# A nanobody interface on Enhancer of rudimentary homolog

The target is Enhancer of rudimentary homolog from Cyanidiaceae, a family of red algae. Its site combines a strand, a helical surface and nearby loops.

Target sequence: MTHTVLLLQTGASKNTRTYFDYESTPEMVEGVCRLYEQGVRLAQPGQTHIEYDVADLYRFVDQLPDCGVLTYDTEARMYRPHNKQWLKEQCYRHLKAKAK

Starting nanobody (VHH), 116 residues: QVQLQESGGGLVQAGGSLRLSCVASGRPVNKLAIVWFRQAPGKERKFVAAIALIFTSYAESVKGRFTISRDNAKNTVHLQMNSLKPEDTAVYYCHSEDLISGPEYWGKGTQVTVSS

Predicted complex (target, then binder):
């Protein structure tokens, strides 16, 4: 169990910063997928299902003005920071696992 | 619990502008999807505009005239309405849904009346 914090900046201003926290890194990735799905649903009213792949998630993450992830290391008793590239890798691994 | 308060409605001449505000309390607005709906007398509630994270969406009838925006410091979503037409006359409602999970909330609405 790795407490995981997703840090997002959604606009040019720093006052657009927010966070979401999760009980595990896989749950954080599911959260990213749900945030993306919610956004697509809002942009395409009337659509009943959403199909996407890892390239779509990469685009979503890249569109964010800033983002980062913190994962809790229980041995070190501190949070480890991760960047966009690490987040994209987690998204890839998650979607690859679901495709099986 | 989220509470939504709309303001900024009123009477305006065709071609004029109004700016609606939806102030949220109980939850940061950047963790919500905020949607404006409108309801004309005797009609169903219709979608107007939405904002969630980096996404915005507009009904075709208001594209280019209305702009939705979010002010996180004031926990407020605005709907800037330009080039108003008599057809825009309605009660405008602010609606929220949590981006992760949670209940929906509705404001009480604000009347917009556009005269010829």
């Amino acid at each position: 169990m790795t407490h995981t914090v997703l840090l997002l900046q959604t606009g040019a201003s720093k006052n657009t910063r927010t966070y979401f926290d999760y009980e595990s890194t896989p749950e954080m990735v599911e959260g990213v997928c749900r945030l993306y799905e919610q956004g697509v649903r809002l942009a395409q009213p009337g659509q009943t299902h959403i199909e996407y792949d890892v390239a779509d998630l990469y685009r979503f993450v890249d569109q964010l003005p800033d983002c980062g992830v913190l994962t809790y290391d229980t041995e070190a008793r501190m949070y480890r920071p991760h960047n966009k590239q690490w987040l994209k890798e987690q998204c890839y691994r998650h979607l690859k696992a679901k495709a099986k | 619990q989220v509470q939504l308060q709309e303001s900024g409605g009123g009477l305006v001449q065709a071609g004029g502008s109004l700016r609606l505000s939806c102030v949220a309390s109980g939850r940061p607005v950047n963790k919500l999807a905020i949607v404006w709906f409108r309801q004309a007398p005797g009609k169903e509630r219709k979608f107007v505009a939405a904002i969630a994270l980096i996404f915005t969406s507009y009904a075709e009838s208001v594209k280019g005239r209305f702009t939705i925006s979010r002010d996180n410091a004031k926990n407020t979503v605005h709907l800037q309405m330009n080039s108003l037409k008599p057809e825009d006359t309605a009660v405008y409602y602010c609606h929220s849904e949590d981006l992760i999970s949670g209940p929906e909330y509705w404001g009480k609405g604000t009347q917009v009346t556009v005269s010829s």

Every structure here is predicted, and each verdict on binding comes from computing how well the modelled interface fits, with nothing measured. Residues are numbered sequentially along each chain, without an antibody numbering scheme.

The nanobody's CDR1 initially lies along the target's strand at R17 to F20, while CDR2 covers target residues T10, L35, Y36, G39, F60 and Q63. Replacements are always in the nanobody, and the residues they contact belong to the target. Each mutant is built on and compared with the current lead, at first the starting design.

## CDR2 and the surface around target F60

The first mutant combines I51->L and I54->E. I51 has no stable target contact, while I54 rests against T10, F60 and Q63. The predicted effect is strongly negative, and no reliable pose emerges. A carboxylate probably suits the surface beside F60 poorly, though the two replacements cannot be separated.

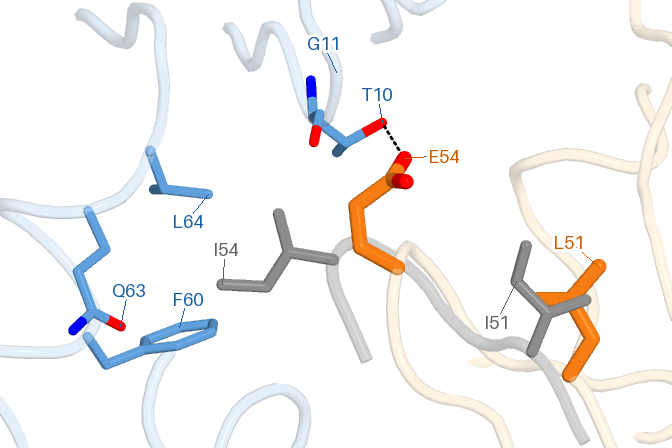
I54->E and I51->L near target T10, F60 and Q63, with old side chains gray, new ones orange and target residues blue. In every panel, a dashed line is a polar contact in that particular model; the description keeps to bonds found in a majority of the models.

Next, I54->Y alone replaces the same isoleucine. Predicted binding is essentially unchanged, so the lead stays. Tyrosine keeps T10 and F60 and touches L64 in place of Q63, while the nanobody's I100 backbone gains a hydrogen bond to R34. The patch seems to accept a ring without rewarding it.

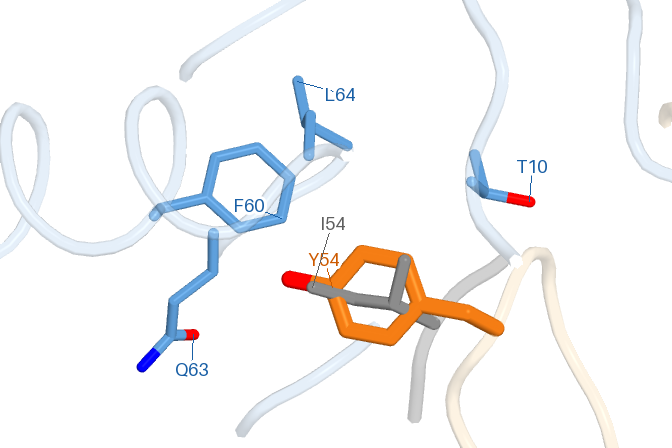
I54->Y beside target T10, F60, Q63 and L64.

I51->L returns with F55->G, removing a ring that lies against Y36, G39 and F60. This is predicted to impair binding, and the pose is uncertain. Target G39 has no side chain, so it plausibly leaves a hollow that a ring fills and another glycine cannot. I51->L may contribute too.

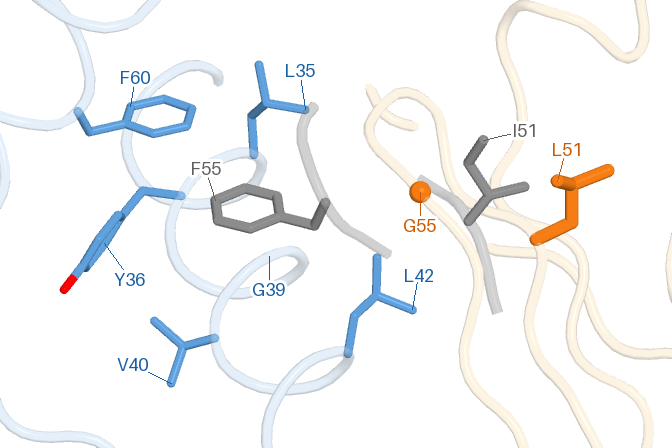
F55->G and I51->L, with target Y36, G39 and F60.

I54->Y is then paired with S57->G, where the serine touches A43. The predicted effect is negative, with no dependable pose. Since tyrosine alone is neutral, suspicion falls on the glycine, which may lose the A43 contact or loosen the loop.

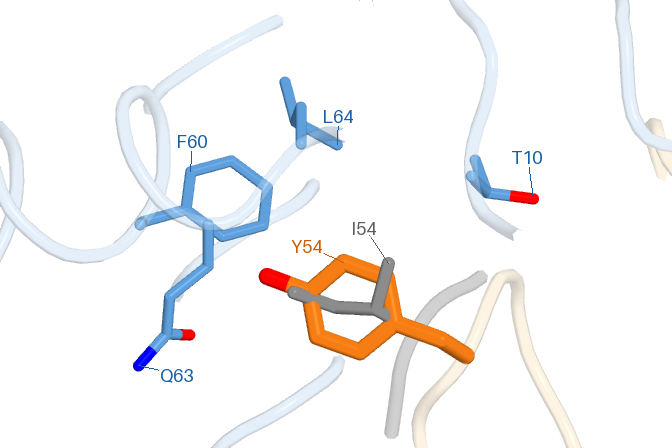
I54->Y with target T10, F60, Q63 and L64.

## The strand edge and the helix around target G39

In N30->T with A52->P, the asparagine being replaced hydrogen-bonds to the R17 backbone, and the alanine only grazes L42. The prediction hardly moves, and neither replacement is kept. T30 just brushes T18, whereas P52 meets G39 and L42. Elsewhere, nanobody V35 reaches L42, L53 reaches L8 and E97 hydrogen-bonds to Q38. These gains may merely offset the lost strand bond.

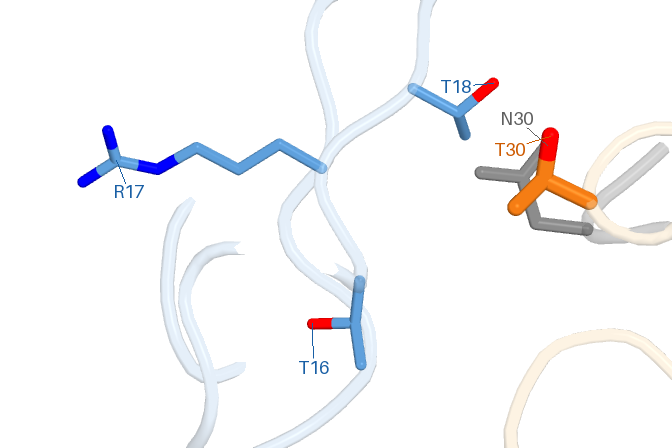
N30->T beside target T16, R17 and T18.

The same two residues next undergo N30->S and A52->M. The pair is predicted to improve binding greatly and becomes the current lead. S30 sits against T18 and hydrogen-bonds to it, and M52 stretches across L35, Q38, G39 and L42. Nanobody A50 also meets L42, and L99 meets F20. A flexible, nonpolar methionine plausibly covers helix surface beyond alanine's reach, but the credit belongs to the pair.

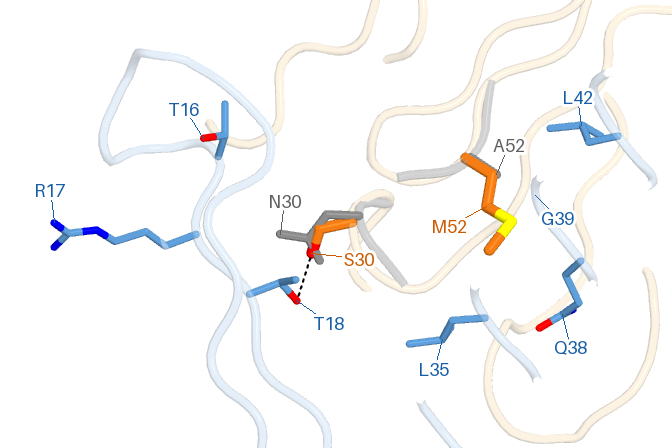
N30->S and A52->M, with target T18, L35, Q38, G39 and L42.

L32->Q and F55->W follow. L32 makes no lasting contact, and F55 lies on Y36, G39 and F60. Here the predicted effect is positive, and both are carried forward. Q32 also stays off the target, W55 keeps the same partners, and nanobody S57 now rests on L42. The broader ring may fill the hollow more fully, although an indirect effect of Q32 remains possible.

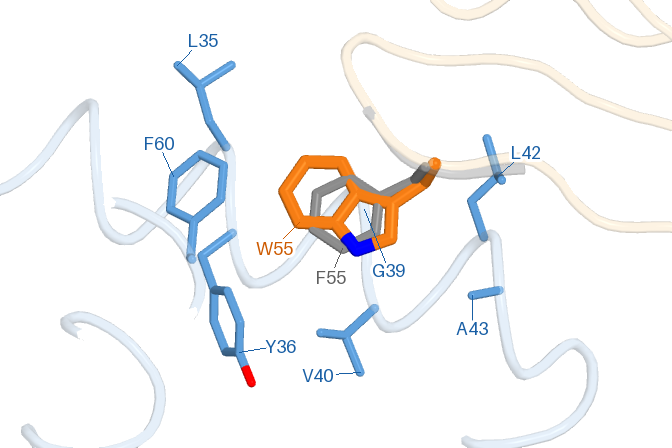
F55->W among target Y36, G39, L42 and F60.

A50->L and L99->I alter an alanine touching L42 and a leucine touching F20 and L35. This mutant is predicted to impair binding severely. L50 adds A43, I99 keeps both partners, and CDR3 gains hydrogen bonds to Q38 and a salt bridge from its E97 to R41. However, nanobody K31 stops pressing on Y19, and S57 loses both its packing and its hydrogen bond with L42. Extra bulk or altered branching may shift the whole fit, at a cost the new contacts do not repay.

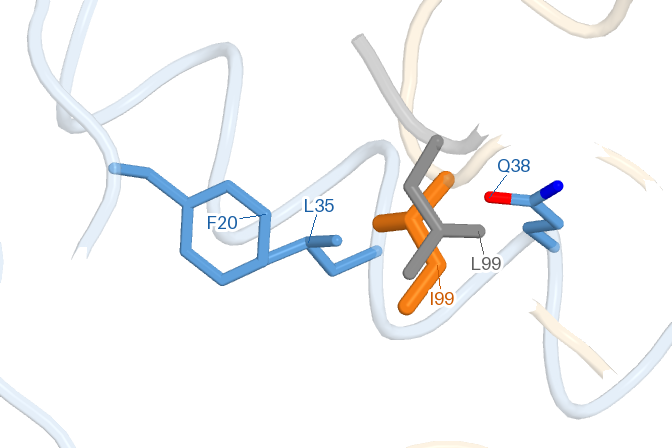
L99->I near target F20, L35 and Q38.

## CDR1 and CDR2 across strand and helices

K31->G comes with I54->V. K31 hydrogen-bonds to the Y19 backbone and lies along Y19 and F20, while I54 still touches T10, F60 and Q63. The predicted effect is sharply negative, and the model cannot place the nanobody with confidence. Both replacements shorten contacting side chains, probably weakening two footholds at once.

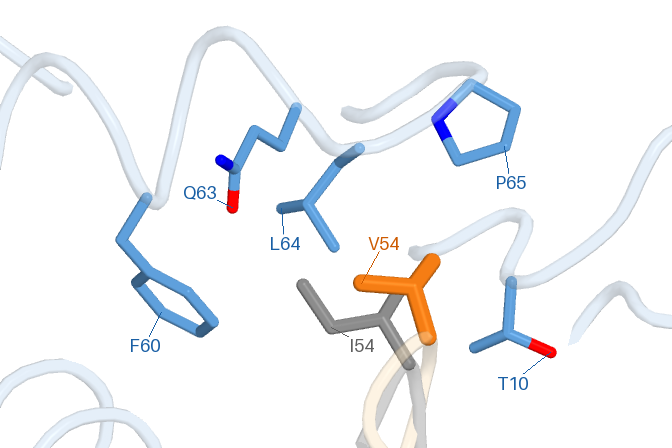
I54->V with target T10, F60, Q63 and L64.

M52->A and W55->F restore two starting residues, replacing the methionine on L35, Q38 and G39 and the tryptophan on Y36, G39 and F60. Reverting them is predicted to impair binding substantially. A52 only skims L42, and F55 keeps G39 and F60 but misses Y36. As S30 and Q32 are still present, this supports a joint role for M52 and W55 in the earlier gains.

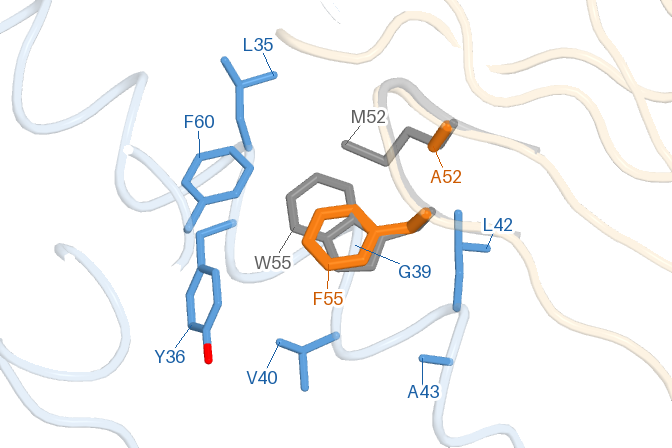
W55->F and M52->A, with target L35, Y36, G39, L42 and F60.

K31->R with I54->V revisits the lysine on Y19 and F20 and the isoleucine on T10, F60 and Q63. The result is a large negative predicted effect. R31 preserves the Y19 hydrogen bond and the F20 contact but no longer lies against Y19, and nanobody I100 picks up Y22. V54 reaches only T10. Valine may be too short for this patch, though arginine could share the blame.

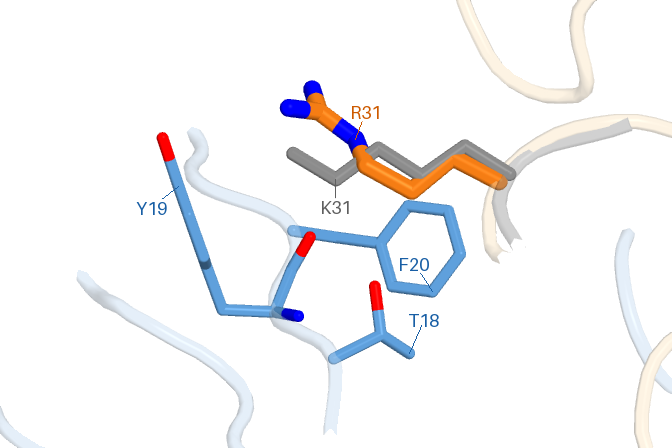
K31->R beside target T18, Y19 and F20.

A50->N and L53->M replace the alanine on L42 and a leucine nestled among T10, F20 and L35. Together they are predicted to impair binding markedly, leaving no trustworthy pose. Both mutants that enlarge position 50 fare poorly, suggesting limited room, but each carries a second replacement. Methionine may also fit less snugly than leucine at 53.

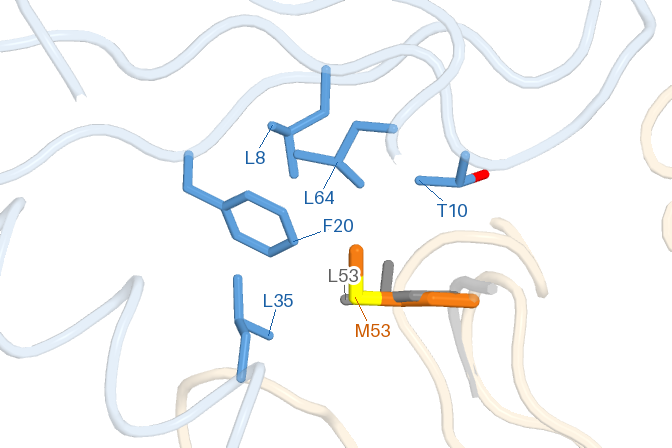
L53->M among target L8, T10, F20, L35 and L64.

## CDR3 and the contacts around target F20

I54->T and I100->F change the isoleucine on T10, F60 and Q63 and another on F20. The predicted effect is heavily negative, and the binding mode is unresolved. Threonine is shorter and more polar than isoleucine, and a ring at 100 might crowd F20. Either could be responsible.

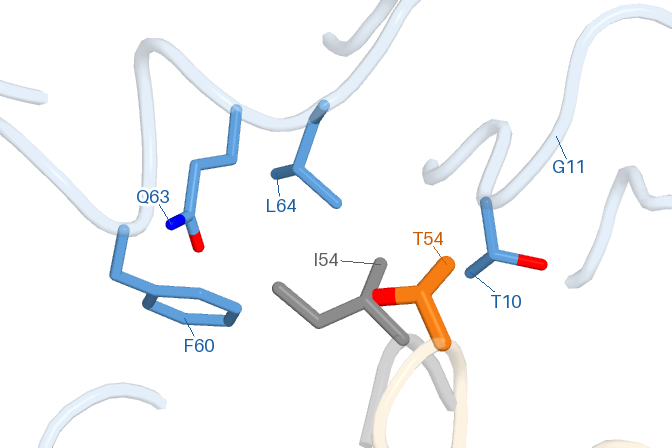
I54->T laid onto the earlier design's pose, with target T10, F60, Q63 and L64.

E97->K reverses the charge of a CDR3 residue with no persistent target contact in the current lead. It is predicted to improve binding, and this mutant takes the lead. K97 makes no steady contact either, but the nanobody's L99 backbone gains a hydrogen bond to Q38. The benefit looks indirect, perhaps arising from loop shape or longer-range electrostatics.

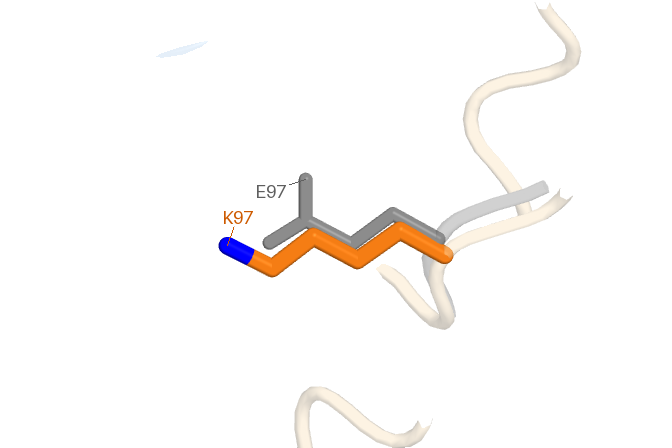
E97->K, with no target residue close enough to be drawn.

K31->I alone replaces the lysine that hydrogen-bonds to the Y19 backbone and lies on Y19 and F20. Its predicted effect is strongly negative. I31 touches T18 and F20 but loses Y19 entirely. Nanobody S30 also loses its packing on T18, and both L53 and L99 come away from F20. Lysine therefore seems to hold the surrounding contacts in register, which a shorter, branched hydrocarbon fails to do.

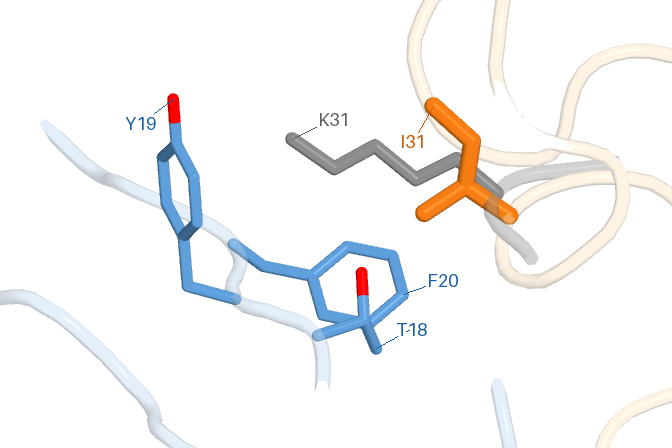
K31->I beside target T18, Y19 and F20.

M52->I and W55->V replace the methionine on L35, Q38 and G39 and the tryptophan on Y36, G39 and F60. The combination is predicted to impair binding considerably, and no convincing pose is found. Both new residues are hydrophobic, so the likely problem is shape: compact, beta-branched side chains cover less of the helix.

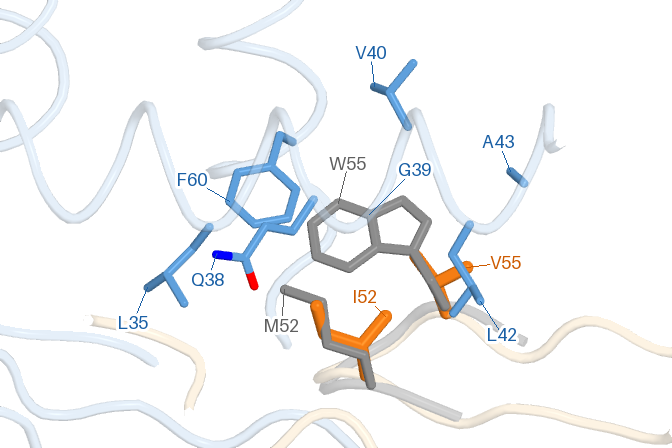
W55->V and M52->I, with target L35, Q38, G39, L42 and F60.

## What the target wants

The best design carries N30->S, L32->Q, A52->M, F55->W and E97->K. Its modelled interface is confident, and its predicted binding is far better than that of the start.

Final sequence: QVQLQESGGGLVQAGGSLRLSCVASGRPVSKQAIVWFRQAPGKERKFVAAIMLIWTSYAESVKGRFTISRDNAKNTVHLQMNSLKPEDTAVYYCHSKDLISGPEYWGKGTQVTVSS

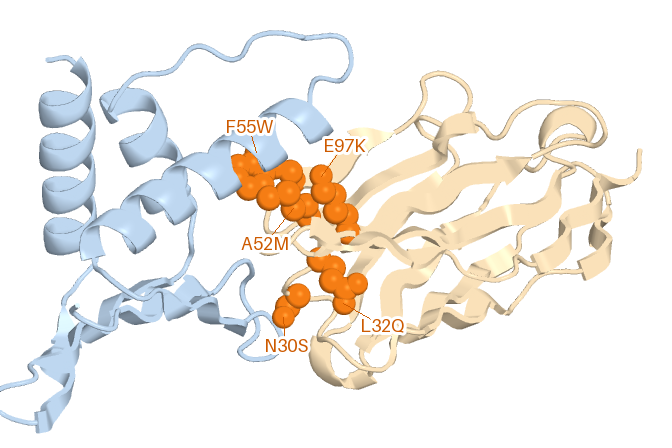
The whole final complex, with the target pale blue, the nanobody pale orange and side chains that differ from the start as orange spheres.

The predictions favor broad nonpolar coverage by CDR2: a long, flexible M52 over target L35, Q38 and G39, and a large aromatic W55 over Y36, G39 and F60. Beside them, L53 meets T10, F20 and L35. Position 54 takes isoleucine or, in the starting background, tyrosine against T10 and F60. The small A50 and S57 flank target L42.

Along the target's strand, the models favor K31 for its combined hydrogen bond and packing at Y19, with a small, polar S30 at T18. Framework N72 hydrogen-bonds to target N15, though it is never varied. In CDR3, L99 and I100 cover target F20, and lysine is preferred to glutamate at 97.

The clearest replacement to avoid is isoleucine at 31. Paired replacements also argue, less specifically, against shrinking 52 and 55, placing short or acidic residues at 54, enlarging 50 and using glycine at 57.